Designing a Minibinder Against Riboflavin Synthase

How does a small helical protein hold a surface that is part oily helix and part polar loop? This site on riboflavin synthase from an Acidobacteriota bacterium poses that problem. It offers methionine, valine and leucine side chains alongside charged groups and exposed backbone, and any polar group a binder covers needs a partner to replace the water it loses.

The target sequence is: MFTGIISHVGRIAGREVRGDGATLRIASSVVHDSLGRGESLAVAGVCLTVESWDDIAFKVTVSPETLRRTRLGHLAPGQKVNLERALRAGDRMGGHIVQGHVDGLGCVRSVRSEGVSRILSLAAPAGLRPHLVDRGSVAVDGVSLTVTAVDAGGFEVTLIPETLRQTTLVDLKAGDTVNLEADMVSRYLANHLRFMNGEDESGSAASWLAAGGT

The starting binder, 73 residues long, is: SDDQWFDDLWDFFDRSIRGILTRRERRRIRRRLRRPFRALIRNAGDDAADADRIIRTLIPLYLRFVVEILRGR

A model of the two together, with the target as the first chain:
Amino acid sequence: MFTGIISHVGRIAGREVRGDGATLRIASSVVHDSLGRGESLAVAGVCLTVESWDDIAFKVTVSPETLRRTRLGHLAPGQKVNLERALRAGDRMGGHIVQGHVDGLGCVRSVRSEGVSRILSLAAPAGLRPHLVDRGSVAVDGVSLTVTAVDAGGFEVTLIPETLRQTTLVDLKAGDTVNLEADMVSRYLANHLRFMNGEDESGSAASWLAAGGT
Amino acid sequence: SDDQWFDDLWDFFDRSIRGILTRRERRRIRRRLRRPFRALIRNAGDDAADADRIIRTLIPLYLRFVVEILRGR
Repeated sequence: MFTGIISHVGRIAGREVRGDGATLRIASSVVHDSLGRGESLAVAGVCLTVESWDDIAFKVTVSPETLRRTRLGHLAPGQKVNLERALRAGDRMGGHIVQGHVDGLGCVRSVRSEGVSRILSLAAPAGLRPHLVDRGSVAVDGVSLTVTAVDAGGFEVTLIPETLRQTTLVDLKAGDTVNLEADMVSRYLANHLRFMNGEDESGSAASWLAAGGT
Repeated sequence: SDDQWFDDLWDFFDRSIRGILTRRERRRIRRRLRRPFRALIRNAGDDAADADRIIRTLIPLYLRFVVEILRGR
């Protein structure tokens, strides 16, 4: 479980093909913060398992499905990625509920300044758009953001100075691809209200609650 | 403290429903979640696995309470 609050930025140091999947070597100061073997860590919003590390970098293995569905399949050495460690009991909790399960790819339509902030306009896949709600939450490359506008093809978010300083989002420009994860509450309510309005009897309340808890 | 962690966890859940429910409705959910939360943390540690288990257990209850309010409008 994650929050979408980024603590480290890493760089791709290497990529090794392993069958249909790949191993990524990611350079980051996070390796100095008592990493554990088997620890969950979000890489650009993708929940992965730390396999090993040295004084410079850590390694993760990425499944073929994850390579196809996320930006991780197209990362090259030198590219930056947002990093977040899995939430622990007693941790401060900013952001929103982020599972680290990317729903699809967005595309930057435009970036414009508004005072000290930037307005990021994103195209979103048709299957994701119903779950993007004005004033709702979304994770963009693992960063928790508030949706400030929606339209037929996508949405807008505001990048405040702290987000620009602490994340890879400062480097975004028109045409760039990003990982998107919808708020799981918005997804659950959309699915649940569809069943209520359609009068479908496809599951019990317990079944829907269990599925919504992913 | 356990009470502080519940307050932080509630703020975490609340951010997802501020645009959907009124302040009074959100307070009703908060009150209903406190007892299940206390039951779950009684024997829990502070590692990521225990935090994940507690949050995943509370999510279905939280979502049920949200739906109950929406149905009662």

All structures and binding outcomes here come from computer prediction, not from measurement. The binder's first helix lies along the target's loop residues from Ala89 to Ile97, while its third runs from target Ala86 and Met1 to the helix bearing Val185, Tyr188 and His192. Mutations are always in the binder, and each variant is built on and compared with the baseline, the best design so far.

What happens with Leu9Tyr/Leu63Arg? The variant underperforms the starting design in silico. Tyr9, in the first helix, still meets target Met93, but Arg63, in the third, keeps only Tyr188 of the leucine's partners and loses Val185. The binder shifts, and its Trp5 leaves the target loop. A charge may sit poorly against that oily helix, though the tyrosine could share the blame.

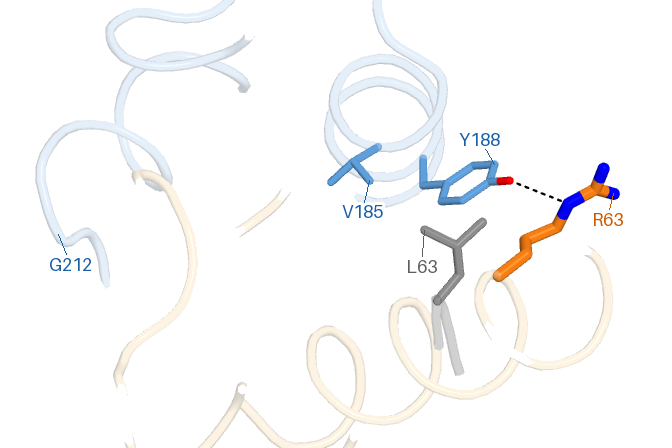
Leu63Arg near target Val185 and Tyr188, with the old side chain in gray, the new one in orange and target residues in blue. Here and below, any dashes link polar atoms that lie close in one sampled model; the text goes by what most predictions agree on, which may be fewer bonds.

How does Trp5Phe/Asp47Ser fare? It outperforms the baseline in silico, and both mutations are carried forward. Phe5 keeps the tryptophan's contacts with target Ala89, Gly90 and Met93 and adds Leu87. In the loop before the third helix, Ser47 makes a backbone-to-backbone hydrogen bond with target Ala89, which the aspartate only grazed. The binder resettles, its Gln4 reaching target Arg92 and its Asp8 bonding to the backbone of target Met93. A closer fit to the loop is a plausible cause, but neither mutation is tested alone.

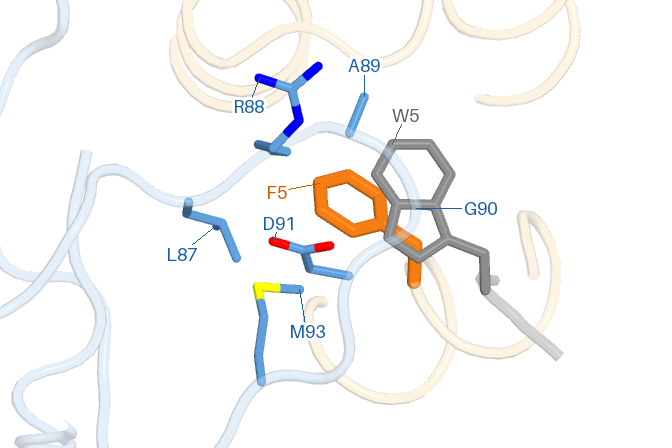
Trp5Phe beside target Leu87, Ala89, Gly90 and Met93.

What about Gln4Asp/Gly19Leu? In silico, this pair underperforms. Asp4 adds a salt bridge to the contact that glutamine made with target Arg92, and Leu19 brushes target Arg135 where the loop glycine had no steady partner. The contacts do not explain the decline, although an exposed salt bridge often earns little, and replacing a loop glycine can strain the backbone.

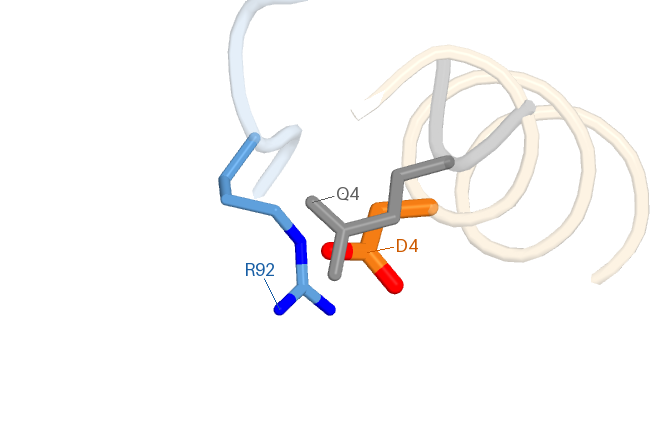
Gln4Asp beside target Arg92.

Where does Ala48Val/Ala51Leu lead? It underperforms in silico by a wide margin. Both positions lie early in the third helix. Val48 now rests against target Arg88, which the alanine only skimmed, and Leu51 meets the same target Leu87, Arg88 and Ala89 as before. Yet the binder moves, and its Phe5 loses target Ala89 and Gly90. The added bulk probably props it away from the loop.

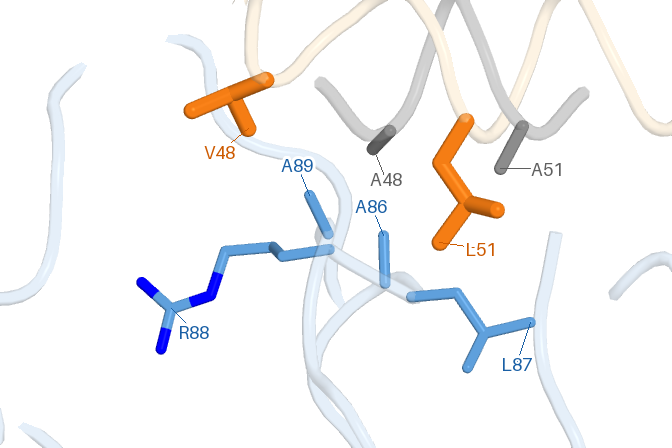
Ala48Val and Ala51Leu against target Ala86, Leu87, Arg88 and Ala89.

And Arg15Ser/Ala48Leu? This variant falls far below the baseline in silico. Ser15, in the first helix, loses the arginine's hydrogen bond to the backbone of target Gly95. Leu48 makes fuller contact with target Ala86, Leu87 and Arg88, but binder Asp46 loses its salt bridge to Arg88, and binder Ser47 its bond to Ala89. Both enlargements at position 48 accompany large losses, which suggests limited room, though each comes with another mutation.

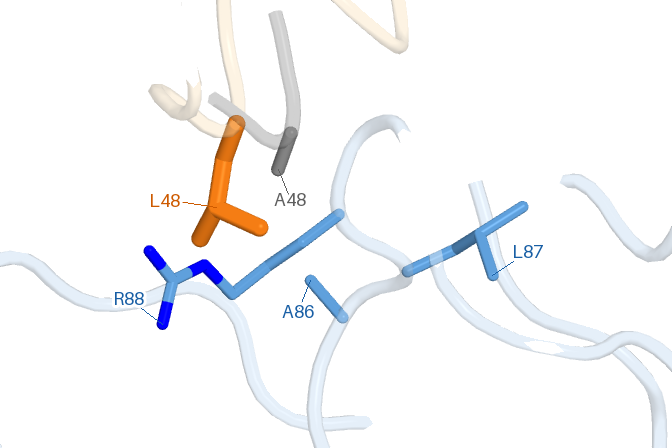
Ala48Leu beside target Ala86, Leu87 and Arg88.

What comes of Ser1Ala/Asp8Gly? The result underperforms in silico. The binder's first residue hardly reaches target Gly90 in either form. Gly8, however, gives up the aspartate's salt bridge with target Arg92 and its hydrogen bond to the Met93 backbone, and binder Phe5 loses part of its hold. Those missing bonds, together with glycine's tendency to loosen a helix, are the likelier cause.

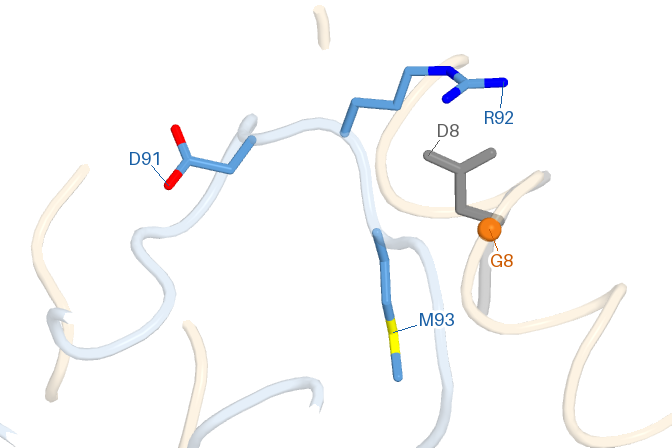
Asp8Gly near target Asp91, Arg92 and Met93.

How does Asp8Pro/Leu70Arg compare? It underperforms heavily in silico. Pro8 touches target Met93 but makes neither of the aspartate's polar bonds, and proline lacks the amide hydrogen a helix needs. Late in the third helix, Leu70 only grazed target Leu193, whereas Arg70 reaches Trp208 and bonds to the backbone of Gly212. The binder shifts, and these new contacts apparently cannot repay the losses along its first helix.

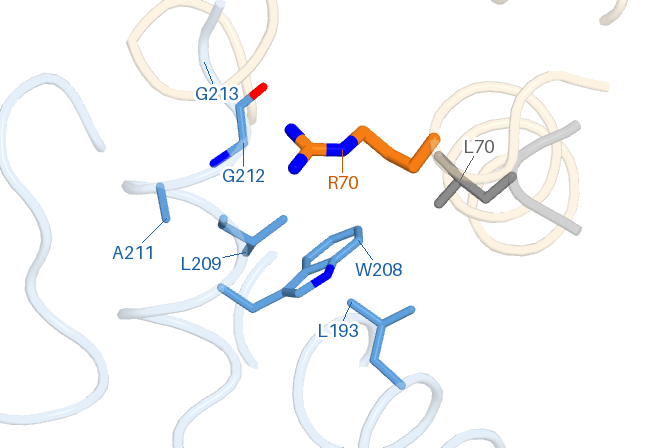
Leu70Arg near target Leu193, Trp208 and Gly212.

What does Phe5Gln/Arg73Tyr do? In silico it underperforms, and the drop is large. Gln5 keeps no lasting contact where the phenyl ring lay against target Leu87, Ala89, Gly90 and Met93. The binder moves, and its Asp8 loses its bonds to target Arg92 and Met93. Since the terminal position 73 has no steady partner before or after, the loss of a nonpolar anchor at position 5 is the natural suspect.

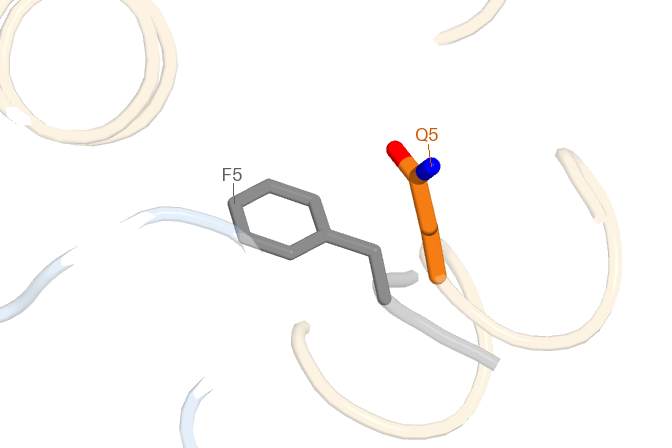
Phe5Gln, with the old binder laid onto the new pose and no target residue close enough to draw.

What should we expect of Leu21Gln/Asp52Leu? It underperforms severely in silico. Loop position 21 stays clear of the target with either side chain. Leu52, in the third helix, touches target Met1 as the aspartate did, while binder Arg56 loses that contact. These small changes leave so large a drop unexplained, and Leu21 may matter to the binder's own fold.

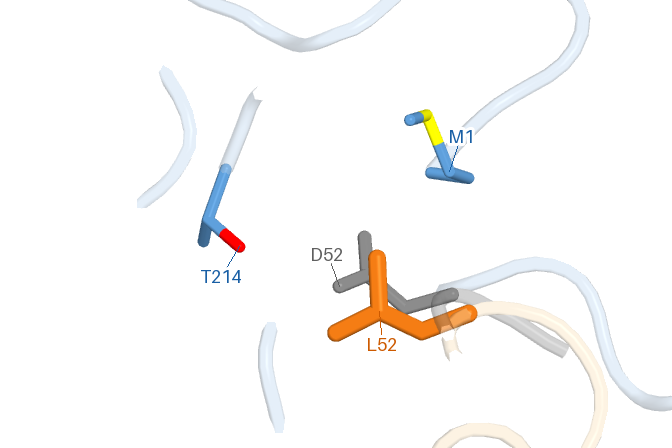
Asp52Leu near target Met1 and Thr214.

How about Ser47Arg/Asp50Ser? The variant roughly matches the baseline in silico and is not kept. Arg47 retains the backbone bond to target Ala89 and adds further contact with Arg88 and Ala89, but binder Asp46 loses its salt bridge and hydrogen bond to Arg88. Position 50, in the third helix, only skims target Ala89 either way. Gains and losses may cancel, and the backbone bond evidently does not require serine.

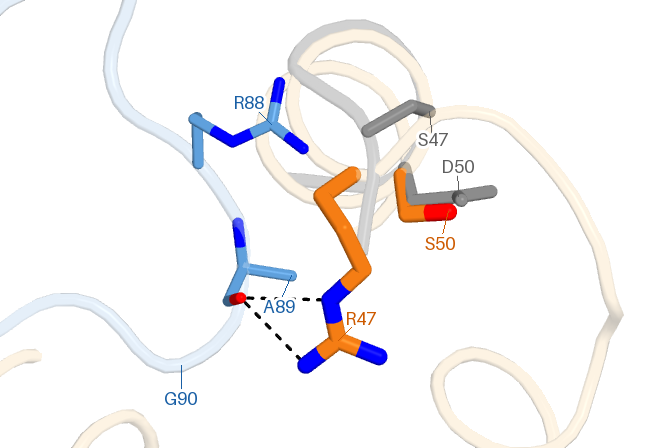
Ser47Arg and Asp50Ser beside target Arg88, Ala89 and Gly90.

What is the effect of Ile54Thr/Leu70Tyr on the third helix? The design underperforms in silico. Tyr70 makes firmer contact with target Leu193 than leucine did, while Thr54 loses the isoleucine's faint touch on target Ala89. Binder Ser47 also loses its bond to Ala89, and binder Ala51 parts from target Leu87. The smaller, more polar threonine may support that end of the interface less well.

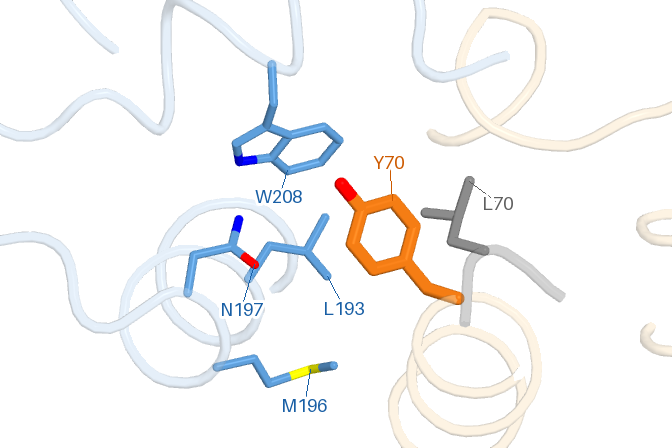
Leu70Tyr near target Leu193, Met196 and Trp208.

What follows from Ile55Met/Leu63Phe? This variant underperforms drastically in silico. In the baseline's third helix, Ile55 lies against target Met1 and Ile97, and Leu63 against target Tyr188 and Leu189. The prediction cannot place the mutated binder reliably, so its new contacts are unknown. A longer side chain and a bulkier one may upset a close fit, but either could be responsible.

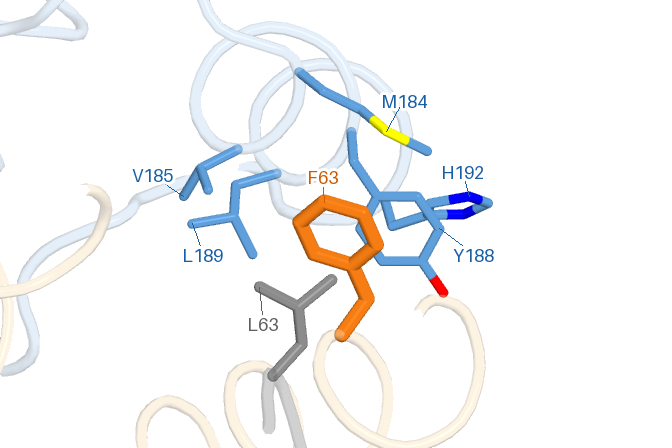
Leu63Phe near target Val185, Tyr188, Leu189 and His192.

And what of Phe5Tyr/Glu25Asp? In silico, the pair underperforms the baseline. Tyr5 keeps target Ala89 and Met93 but loses Leu87 and Gly90, and as the binder shifts, its Asp8 loses the bond to the Met93 backbone. Position 25, in the second helix, makes no steady target contact in either form. The added hydroxyl probably fits poorly where the plain ring sat.

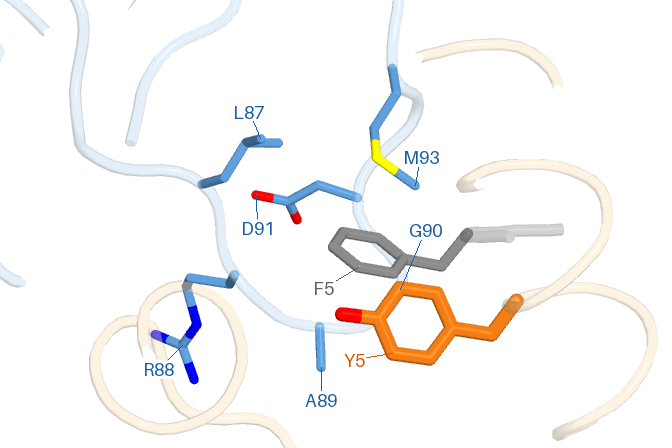
Phe5Tyr beside target Leu87, Ala89, Gly90 and Met93.

How does Ser16Val/Arg56Phe turn out? It outperforms in silico and becomes the new baseline. Val16, in the first helix, settles against target Val185 and Ser186, which the serine only brushed. Phe56, in the third, meets target Met1 as the arginine did, now with an uncharged ring. Binder Asp52 gains a hydrogen bond to the Met1 backbone, and binder Val66 reaches target Leu189. Both mutations put nonpolar groups beside nonpolar partners, a likely benefit that cannot be divided between them.

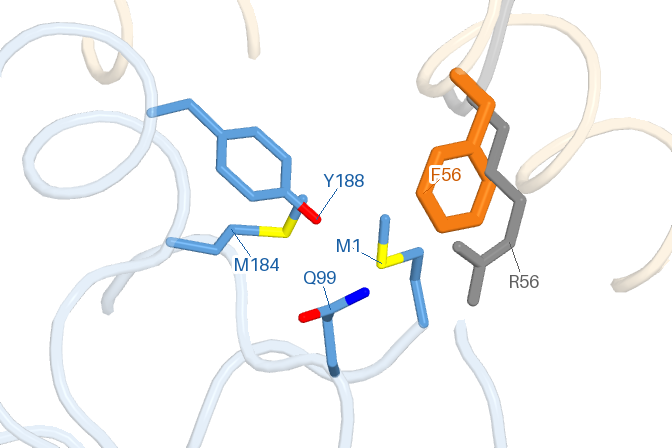
Arg56Phe near target Met1, Met184 and Tyr188.

What happens with Phe12Ala/Ile59Leu? The variant outperforms the baseline in silico, so both mutations stay. Ala12, in the first helix, gives up the ring's contact with target His96 but keeps Ile97. Leu59, in the third, meets target Val185 and Tyr188 just as isoleucine did. Meanwhile binder Phe13 gains target Ile97, and binder Arg15 forms a hydrogen bond with target Ser137. Removing bulk may let these neighbours settle in, though leucine's shape and preference for helices could also contribute.

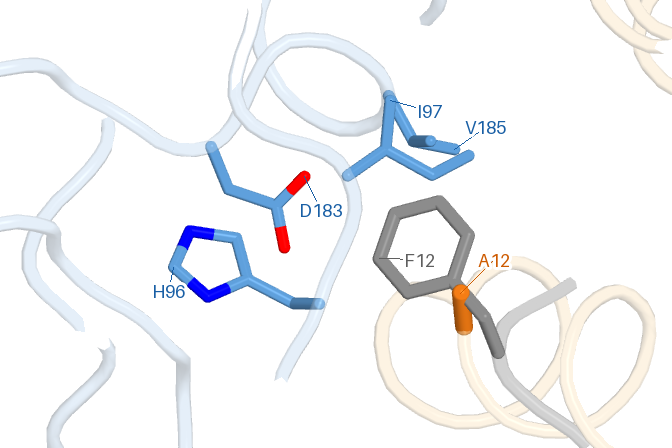
Phe12Ala near target His96, Ile97 and Val185.

Where does Leu9Ile/Val16Gln leave the design? It underperforms in silico. Gln16 keeps the valine's partners, target Val185 and Ser186, and adds contact with Asp183 and hydrogen bonds to the backbones of His131 and Ser137. But Ile9 loses target Ile97 and scarcely reaches Met93, and binder Phe13 and Tyr62 both lose target Val185. The new polar bonds seem not to make up for the looser nonpolar packing.

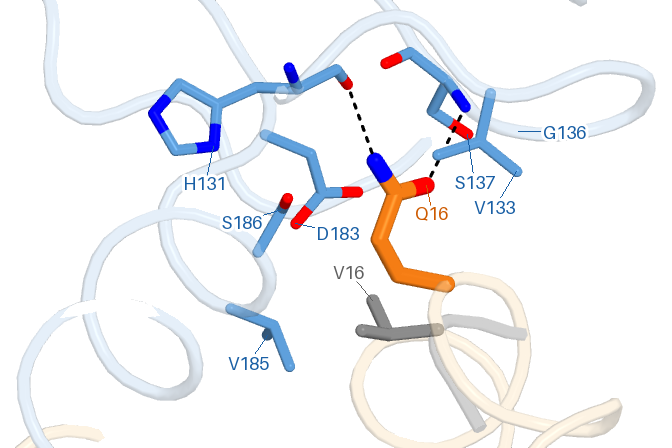
Val16Gln among target His131, Ser137, Asp183, Val185 and Ser186.

How does Phe5Leu/Arg71Leu fare? This pair underperforms the baseline in silico. Of the phenylalanine's target partners, Leu5 retains only Ala89. At the end of the third helix, Leu71 loses the arginine's contact with target Met196 and merely grazes Asn197. Both replacements appear to lack the necessary reach, so being nonpolar is probably not enough at position 5.

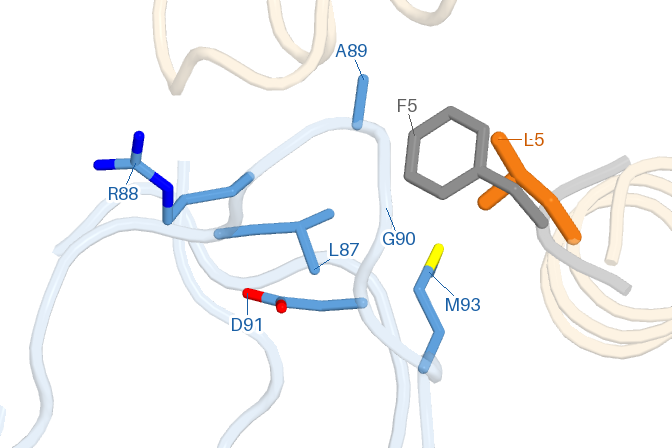
Phe5Leu near target Leu87, Ala89, Gly90 and Met93.

The best design overall carries Trp5Phe/Phe12Ala/Ser16Val/Asp47Ser/Arg56Phe/Ile59Leu. It far outperforms the start in silico, and its interface is predicted with confidence.

Its sequence is: SDDQFFDDLWDAFDRVIRGILTRRERRRIRRRLRRPFRALIRNAGDSAADADRIIFTLLPLYLRFVVEILRGR

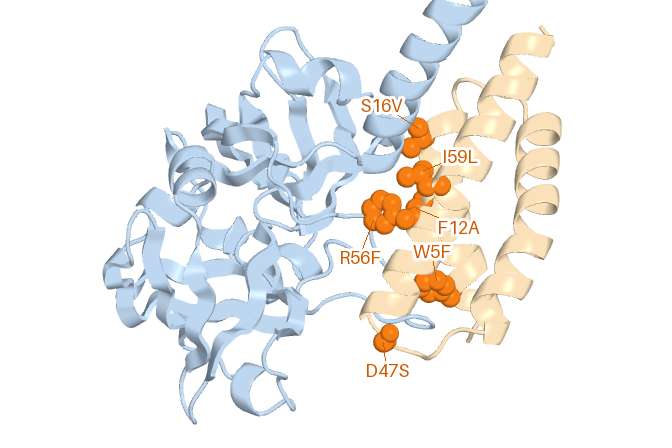
The final complex, with the target in pale blue, the binder in pale orange and side chains that differ from the start as orange spheres.

So what does this target want from a binder? Bearing in mind that the mutations come in pairs, the predictions favor phenylalanine at binder position 5, against target Leu87, Ala89, Gly90 and Met93. They favor Asp8 for its bonds to target Arg92 and Met93, and Leu9 and Phe13 against target Ile97, with a small residue at 12 and Arg15 reaching target Ser137. Beside the target's Arg88 and Ala89, they favor Asp46 for its salt bridge, a backbone hydrogen bond from position 47, and alanines at 48 and 51.

Across the target's Met1 and its helix from Met184 to Met196, the predictions favor fitted nonpolar side chains in the binder: Val16, Ile55, Phe56, Leu59 and Leu63, supported by Tyr62, Val66, Val67 and the long Arg71. They weigh against polar or smaller replacements for Phe5, glycine or proline at 8, bulk at 48 and 51, and a charge or a ring at 63. Extra salt bridges and hydrogen bonds bring no predicted gain in these variants when existing contacts are lost to make them.